# A helical minibinder on a MarR family regulator

The surface this minibinder covers belongs to a DNA-binding transcriptional regulator of the MarR family. It is largely helical, with a hydrophobic patch of tryptophan, phenylalanine and leucine bordered by charged side chains. The binder lays three helices and a C-terminal tail against it.

Target sequence: MSEGSPVSGAIGVESSLGYFLSTARNVLAARMDRAVAPLGLTSSQIGVILLLWFGRARTPFEMSRALSYDTGSMTRMLDRLEKKGFVDRQRSSADRRVVELALTAQGQDAARQLPALIDAVLREQLHGFSADDVATLVRLLQRFIANDPATDAICTGAGGCPQAQPGNNGSP

Starting binder sequence: ESLEEAFQRIYDRYRNGEITSEEAMEQMKEAVDEYRKKNGISASEVAKLLHKFFPFLFLLRSQ

Backbone model:
Amino acid sequence: MSEGSPVSGAIGVESSLGYFLSTARNVLAARMDRAVAPLGLTSSQIGVILLLWFGRARTPFEMSRALSYDTGSMTRMLDRLEKKGFVDRQRSSADRRVVELALTAQGQDAARQLPALIDAVLREQLHGFSADDVATLVRLLQRFIANDPATDAICTGAGGCPQAQPGNNGSP
Amino acid sequence: ESLEEAFQRIYDRYRNGEITSEEAMEQMKEAVDEYRKKNGISASEVAKLLHKFFPFLFLLRSQ
């Protein structure tokens, strides 16, 4: 049996796309980790900060569904954010019996800085790219993604995707 | 106007130096709140927009 290496098993440009897509995503995440580390955050925690800033999820269950994390991992992440002073549990002003997650002042300050930090990361990563290079890269990635009507952003687990919906074809 | 289009306009103003990062975040929050009042929007819908818009927002507008 011929045992080629995973990265060298096929020679064509098409076969290397999976490696480069995965590596590009991981490189961006690592650079984001470094950029937000002075705030006491990791890149994985940015989604929680954004959802709370926009008021779109208030419980660990809502957060886990919105960000495609399992509930146990989300609960541990929220506990860490609370201990770090970014997130707090508060009673809803509309119904004092309901406990909601909210950003603290420190969490709000972090949220306000995210566009600048993300912009700095992207400027560094796109050093030497022209505006046309960036536009082309994005356009090609959008075409790549659109060819899979069965996938959307919330269907990330290997065994967890529901059956493809016919109406999902070509969604940008 | 879609929420994605509103985010695009706000980010363009930030990139052009017309508003700060902090002002952009406040304006994006207001856009979400206004869209919610008109359409009702779930946490999953916002997260899909943020996942889709987040890389698109920053990769597309590095100029």
């Amino acid at each position: 049996m011929s045992e080629g290496s995973p990265v060298s098993g096929a020679i064509g440009v098409e076969s290397s796309l999976g490696y480069f897509l995965s590596t590009a995503r991981n490189v961006l995440a690592a650079r984001m980790d470094r950029a937000v580390a002075p705030l006491g955050l990791t890149s994985s925690q940015i989604g929680v900060i954004l959802l709370l800033w926009f008021g779109r999820a208030r419980t660990p269950f809502e957060m886990s569904r919105a960000l495609s994390y399992d509930t146990g991992s989300m609960t541990r992440m929220l506990d860490r954010l609370e201990k770090k002073g970014f997130v707090d549990r508060q009673r809803s002003s509309a119904d004092r019996r309901v406990v909601e997650l909210a950003l603290t002042a420190q969490g709000q300050d972090a949220a306000r800085q995210l566009p600048a930090l993300i912009d700095a990361v992207l400027r560094e990563q796109l050093h030497g790219f022209s505006a046309d290079d960036v536009a082309t890269l994005v356009r090609l990635l959008q075409r790549f993604i659109a060819n899979d009507p069965a996938t959307d952003a919330i269907c990330t687990g290997a065994g967890g995707c529901p059956q493809a919906q016919p109406g999902n074809n070509g969604s940008p | 106007e879609s929420l994605e289009e509103a985010f695009q306009r706000i980010y363009d103003r930030y990139r052009n130096g017309e508003i700060t990062s902090e002002e952009a975040m406040e304006q994006m929050k207001e856009a979400v709140d206004e869209y919610r009042k008109k359409n009702g929007i779930s946490a999953s819908e916002v997260a899909k927009l943020l996942h889709k818009f987040f890389p698109f927002l920053f990769l597309l507008r590095s100029q």

All structures and changes in binding described here are computed predictions, not measurements.

## The hydrophobic patch and its rim

The first replacement, V46A, is likely a wash for binding. In the binder's third helix, Val46 rests against target Leu51 and Arg56, whereas the shorter alanine reaches only Arg56. Binder Ala43 and Ala47 also lose contacts, perhaps offset by a new one between binder Phe56 and target Met32. The starting design remains the best so far.

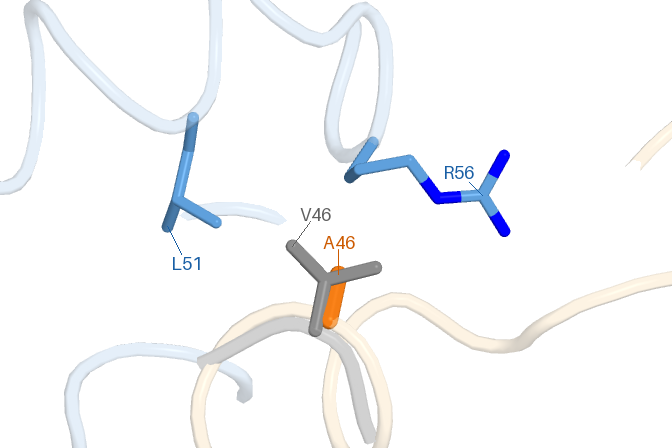
V46A beside target Leu51 and Arg56, with the old side chain gray, the new one orange and the target's residues blue. Each close-up shows one of several predicted models, with close polar atoms joined by dashes; the description keeps to bonds found in a majority of the models.

With M25L/K52V/L59V, the complex is likely looser than with the starting design. Binder Met25, in the second helix, nestles among target Trp53, Phe54, Ala111, Arg112 and Pro115, while binder Lys52 and Leu59 have no stable partners. Branched leucine may fit this site less well than flexible methionine, but the mutant cannot be placed reliably and no replacement is isolated. It is discarded.

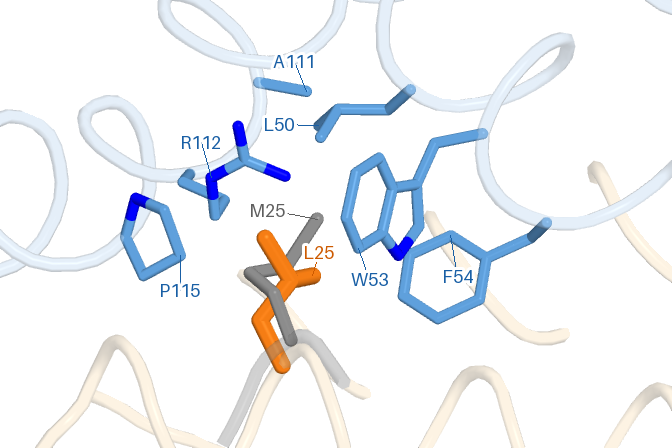
M25L among target Trp53, Phe54, Ala111, Arg112 and Pro115.

If K29E/R36I/I41V is introduced, binding is predicted to weaken sharply. In the starting design, binder Lys29 lies against target Trp53, and binder Arg36 and Ile41 both contact target Arg56, the latter through a backbone hydrogen bond as well. Removing Arg36 should relieve a pairing of like charges, yet any benefit appears outweighed. No dependable binding geometry emerges to show why, and the mutant is dropped.

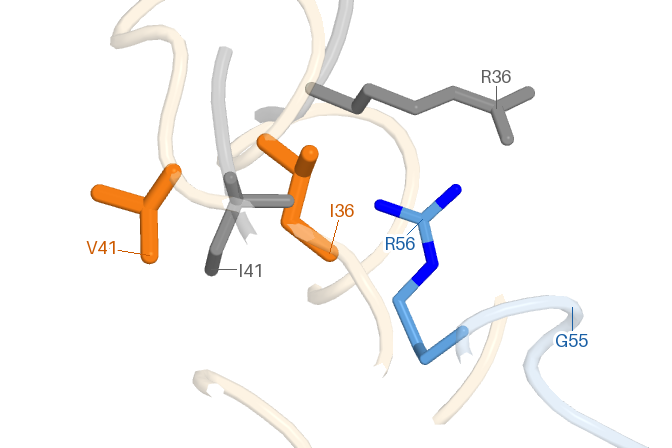
R36I and I41V, overlaid on the earlier design's pose, near target Gly55 and Arg56.

## The tail and the helical faces

The F56S mutant is predicted to associate more readily than the starting design and becomes the best design so far. Neither side chain at this tail position holds a steady contact with the target. The binder shifts, and its Ala43 leaves target Ala57, but these contacts do not explain the gain.

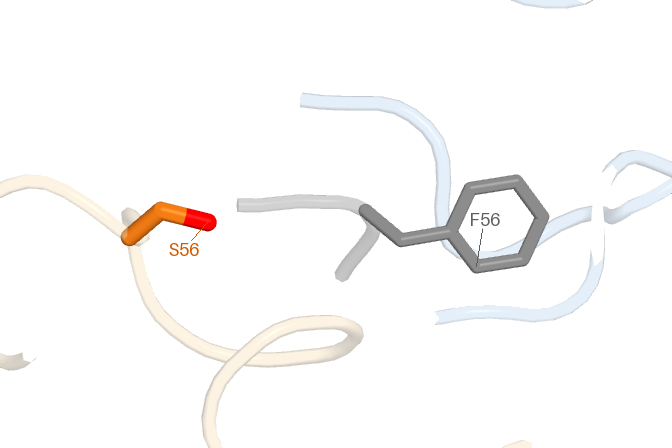
F56S, with the old binder overlaid on the new pose and no target residue near enough to draw.

With Y14W, predicted affinity falls below that of the best design so far. Binder Tyr14, in the first helix, contacts target Pro115 and Asp119 and hydrogen-bonds to the Pro115 backbone. Tryptophan, bulkier and lacking the hydroxyl, only grazes Asp119, and binder Ser21 loses its hold on target Pro115 and Ala116. The larger ring seems to fit poorly in this setting, and the mutant is set aside.

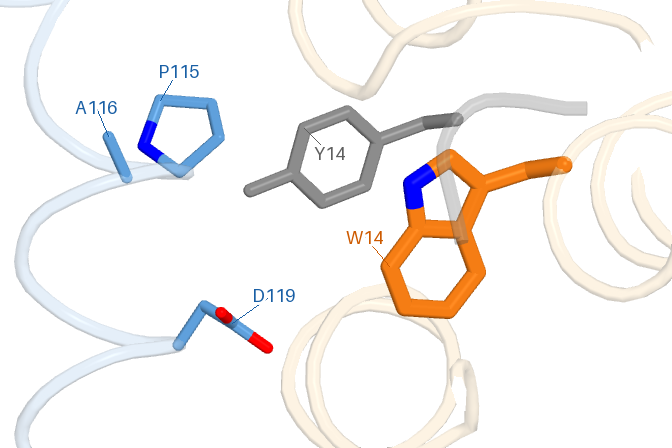
Y14W beside target Pro115, Ala116 and Asp119.

Taken as a set, Y14W/E26D/A43L appears to favor binding in the model, and all three replacements join F56S in the best design so far. Binder Ala43 met only target Arg56; in the shifted complex, Leu43 reaches target Leu51, Gly55, Ala57, Glu62, Met63 and Ala66. Binder Asp26 gives up glutamate's contact with target Trp53 but keeps the salt bridge to Arg112, and binder Trp14 now settles against target Pro115 and Asp119. Leucine filling a largely nonpolar pocket is a plausible source of the gain, though this mutant does not isolate it.

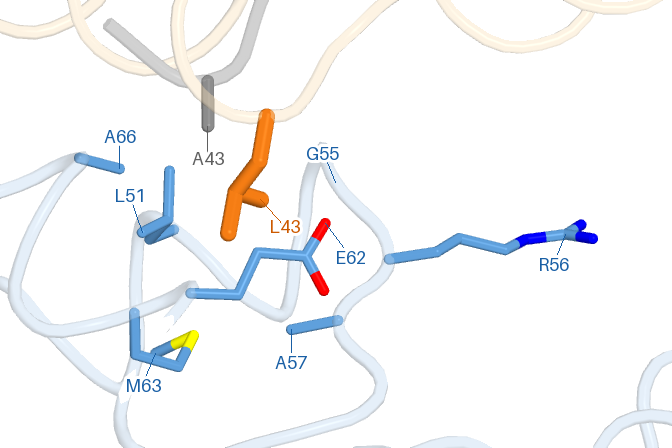
A43L among target Leu51, Gly55, Arg56, Ala57, Glu62, Met63 and Ala66.

L59P likely makes little difference to binding. In the binder's tail, Leu59 only brushes target Arg25, whereas proline meets the hydrophobic target residues Met32 and Ile118. As the binder shifts, however, its Phe7 leaves target Phe54, and its Glu22 and Met25 leave target Arg112. Gains and losses may cancel, and Leu59 stays.

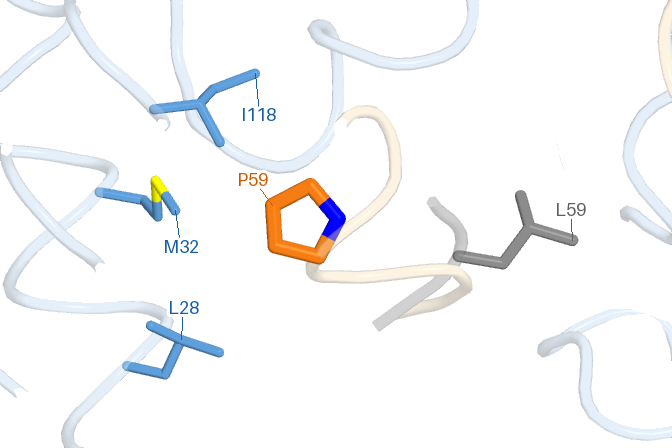
L59P near target Leu28, Met32 and Ile118, with the old binder overlaid on the new pose.

The complex bearing S44Q is likely about as tight as with the best design so far. In the binder's third helix, glutamine extends to target Ala66, which serine scarcely reaches, and the tail picks up contacts with target Met32, Gly47 and Ile118. Added contacts need not raise predicted affinity, and the replacement is not kept.

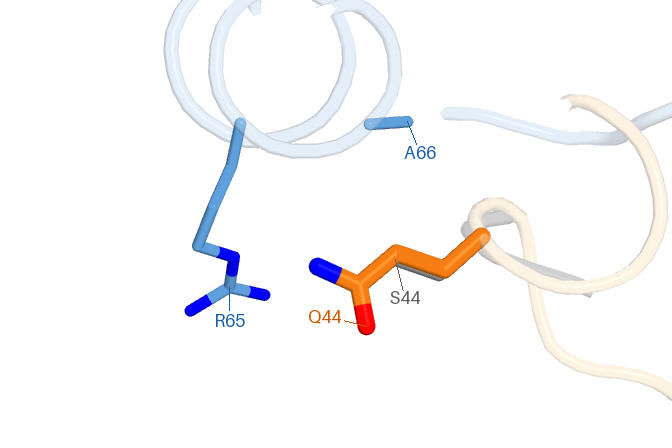
S44Q beside target Arg65 and Ala66.

If D26F/S44I/R61L is introduced, binding is expected to stay about the same. Binder Phe26 forfeits the salt bridge but lies against target Trp53 and Arg112. Binder Ile44 gains target Arg65 and Ala66, and the tail's Leu61 gains target Gly47 and Leu67. This added burial may be balanced by losses at the center, where binder Phe7 and Val32 leave target Phe54. The mutant is not carried forward.

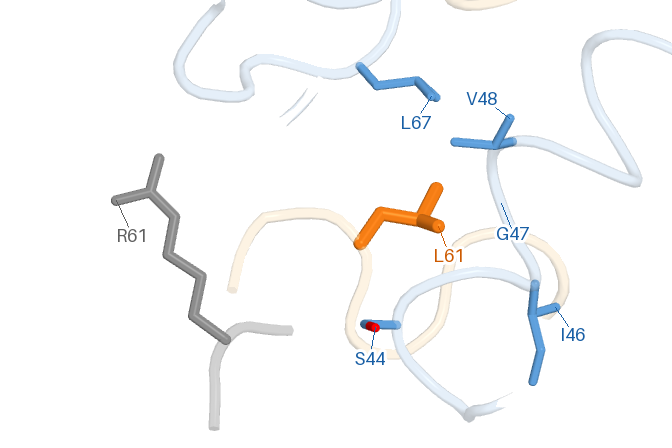
R61L near target Ile46, Gly47 and Leu67, with the old binder overlaid on the new pose.

## The second helix and the pocket beside Leu51 of the target

The M28V/K29Y/S56D mutant is predicted to associate far less readily than the best design so far. Binder Met28 and Lys29 normally cover target Phe54 and Trp53, with the lysine hydrogen-bonding to the Trp53 backbone. Valine is shorter and less suited to a helix, and aspartate at binder position 56 could bring charge near target Ile118 and Leu122. Without a trustworthy model of the complex, the cause remains open. The mutant is rejected.

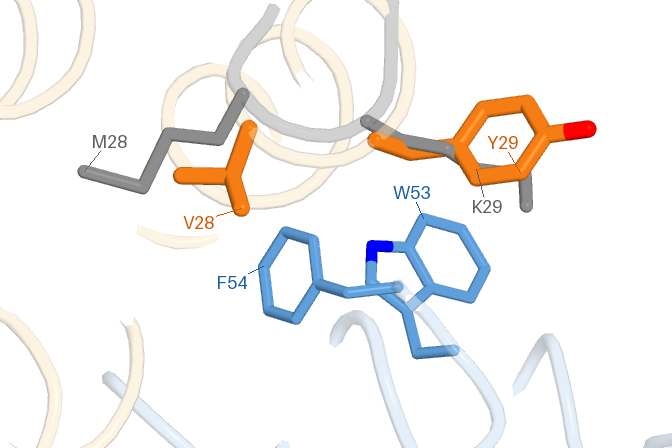
K29Y and M28V, overlaid on the earlier design's pose, beside target Trp53 and Phe54.

For S21L, modelled affinity is diminished. At the start of the binder's second helix, leucine meets the same target residues as serine, Pro115 and Ala116. Elsewhere, binder Asp26 fits less closely against target Arg112, and binder Val46 leaves target Gly55. The extra bulk may nudge the helices out of position, so Ser21 stays.

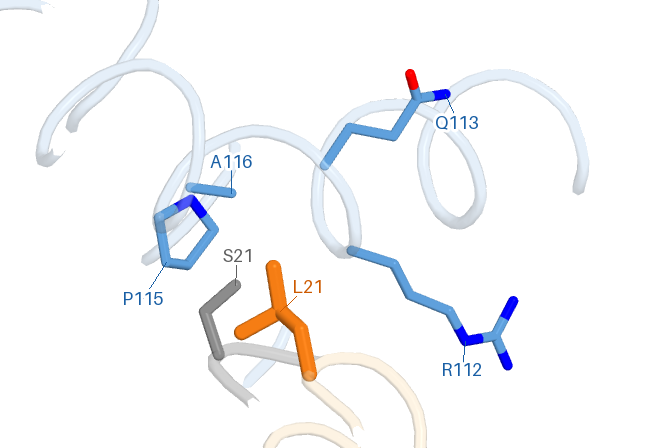
S21L beside target Arg112, Gln113, Pro115 and Ala116.

On its own, L43G appears to strongly disfavor binding in the model. With no side chain, binder position 43 loses its pocket contacts and makes only a backbone hydrogen bond to target Arg56. The binder moves, and its Val46 leaves target Leu51 and Phe54. This single replacement supports an anchoring role for Leu43, which is retained, although glycine may also destabilize the helix.

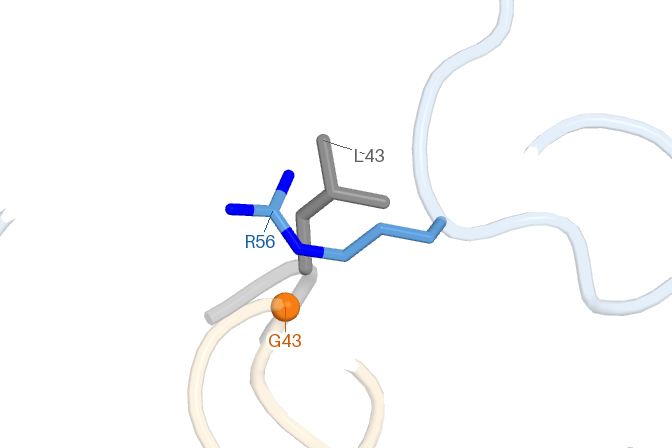
L43G beside target Arg56, with the old binder overlaid on the new pose.

S21A/K29Y/F58G is likely a major setback for binding. Binder Ala21 keeps target Ala116 but loses Pro115. Binder Tyr29 still lies on target Trp53, but the hydrogen bonds to that residue from binder positions 25 and 29 disappear. Gly58 in the tail gives up phenylalanine's contact with target Leu50. Any of these losses could contribute, and none of the replacements is kept.

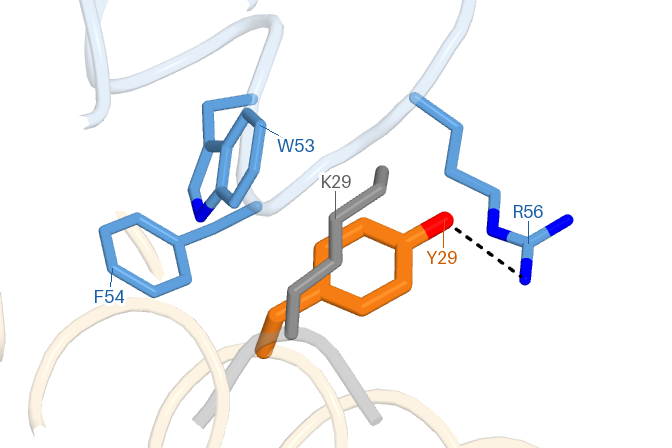
K29Y near target Trp53, Phe54 and Arg56.

With D26G, the complex is likely looser than with the best design so far. Binder Asp26 both leans on target Arg112 and forms a salt bridge with it, while glycine merely skims target Trp53. Since phenylalanine was tolerated here in combination, the cost may reflect lost side-chain contact or a more flexible helix as much as lost charge. Asp26 stays.

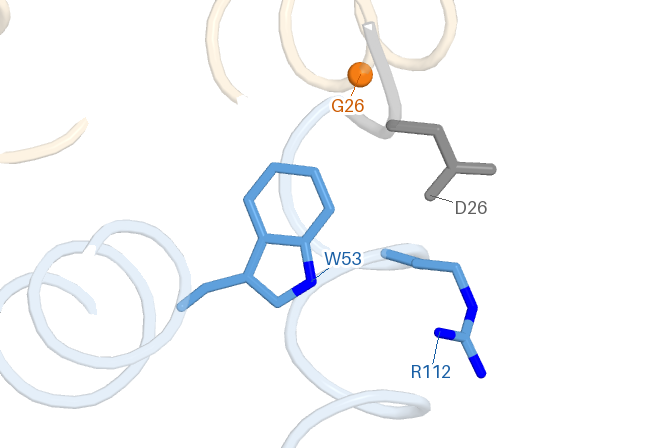
D26G beside target Trp53 and Arg112.

If E22T/D26E/L43S is introduced, binding is predicted to weaken greatly. Binder Thr22 still contacts target Arg112, and binder Glu26 preserves the salt bridge. Small, polar Ser43, however, makes only glancing contact with the pocket that leucine filled. It is the likeliest cause, in keeping with L43G, and the mutant is discarded.

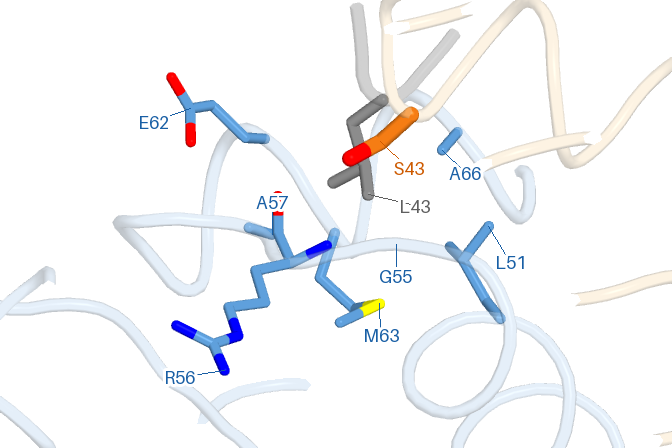
L43S among target Leu51, Arg56, Ala57, Met63 and Ala66.

The K29I/L43K/F54M mutant is expected to associate much less readily. Isoleucine cannot reproduce the side-chain hydrogen bond of binder Lys29, lysine would bring charge to the mostly nonpolar pocket, and methionine removes the binder ring that meets target Phe54 and Pro115. These are chemical inferences only, because the mutant's placement is uncertain. The best design so far is unchanged.

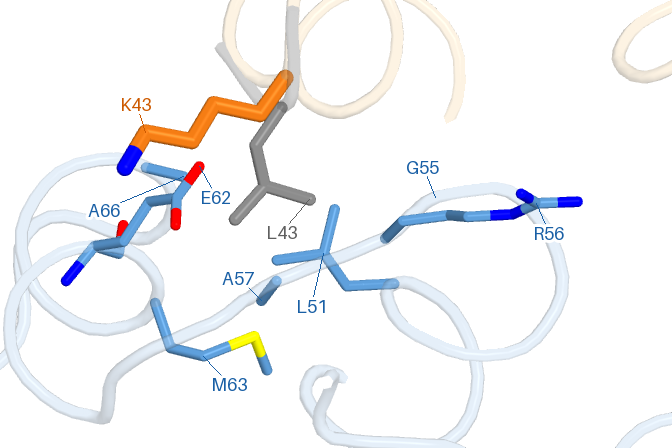
L43K, overlaid on the earlier design's pose, among target Leu51, Ala57, Glu62, Met63 and Ala66.

For D26Y/K29Y/L57V, predicted affinity drops steeply. Bulky rings replace the binder side chains that make polar bonds to target Arg112 and Trp53, while the tail's Leu57 had only marginal contact with target Ile46 and Ile118. Disruption along the second helix is plausible, but there is no reliable bound structure to confirm it. The mutant is dropped.

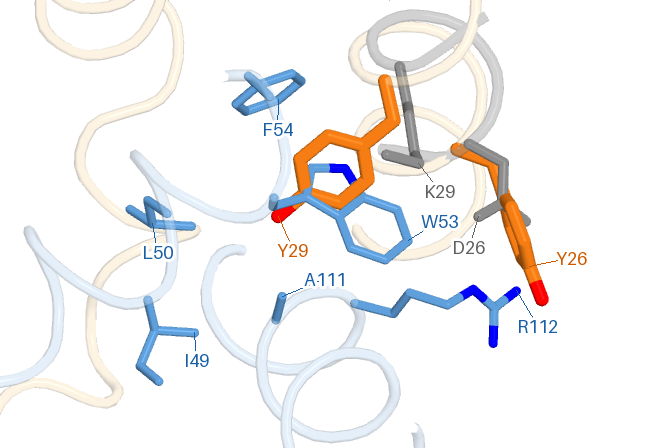
K29Y and D26Y, overlaid on the earlier design's pose, near target Trp53, Phe54 and Arg112.

Taken together, R36Q/L43Q/F58W appears to disfavor binding heavily in the model. Binder Gln43 trades the pocket for hydrogen bonds with target Arg56. Binder Gln36 loses arginine's hydrogen bond to the backbone of target Phe54, and binder Trp58 fails to hold target Leu50. Binder Phe7 and Val46 also leave target Phe54. The new polar bonds apparently cannot repay these losses, and the mutant is not kept.

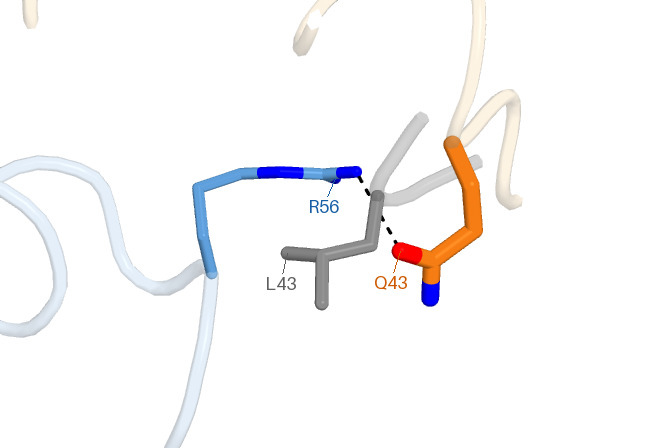
L43Q beside target Arg56, with the old binder overlaid on the new pose.

## The whole interface

The best design overall is Y14W/E26D/A43L/F56S. Its interface is modelled with confidence, and it is predicted to bind far better than the starting design.

Final binder sequence: ESLEEAFQRIYDRWRNGEITSEEAMDQMKEAVDEYRKKNGISLSEVAKLLHKFFPSLFLLRSQ

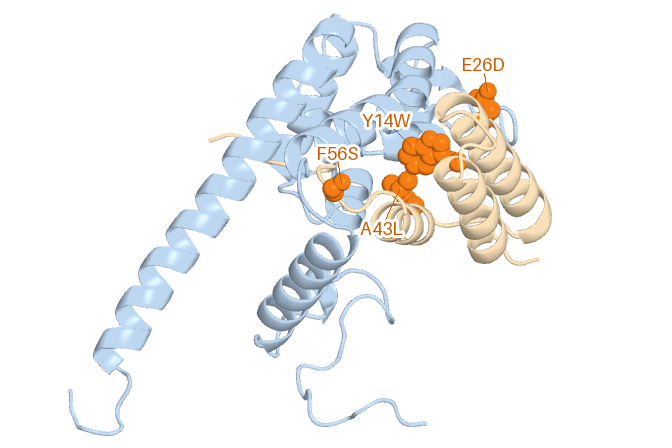
The final complex, with the target pale blue, the binder pale orange and the side chains that differ from the start as orange spheres.

The predictions favor a binder that covers target Leu50, Leu51, Trp53 and Phe54 with hydrophobic side chains, here the binder's Phe7, Met25, Met28, Val32, Val46, Leu50, Phe54 and Phe58. The clearest preference is for leucine at binder position 43, in the pocket lined by target Leu51, Met63 and Ala66. Glycine there is very costly, as is every combination that puts a polar or charged residue in its place.

Around this center, the predictions favor a small binder residue at position 21 and a side chain at 26 that reaches target Arg112, such as aspartate. Binder Lys29 and Arg36, which hydrogen-bond to the target backbone, seem worth keeping, although neither is replaced in isolation. Tryptophan at binder position 14 depends on context, and serine is preferred to phenylalanine at 56 for reasons the contacts do not reveal.

Extra contacts from binder positions 44, 59 and 61 bring no clear predicted gain. The changes to avoid are emptying the pocket at 43, adding bulk at 21, removing the side chain at 26, and giving up the bonds to target Trp53 from the middle of the second helix.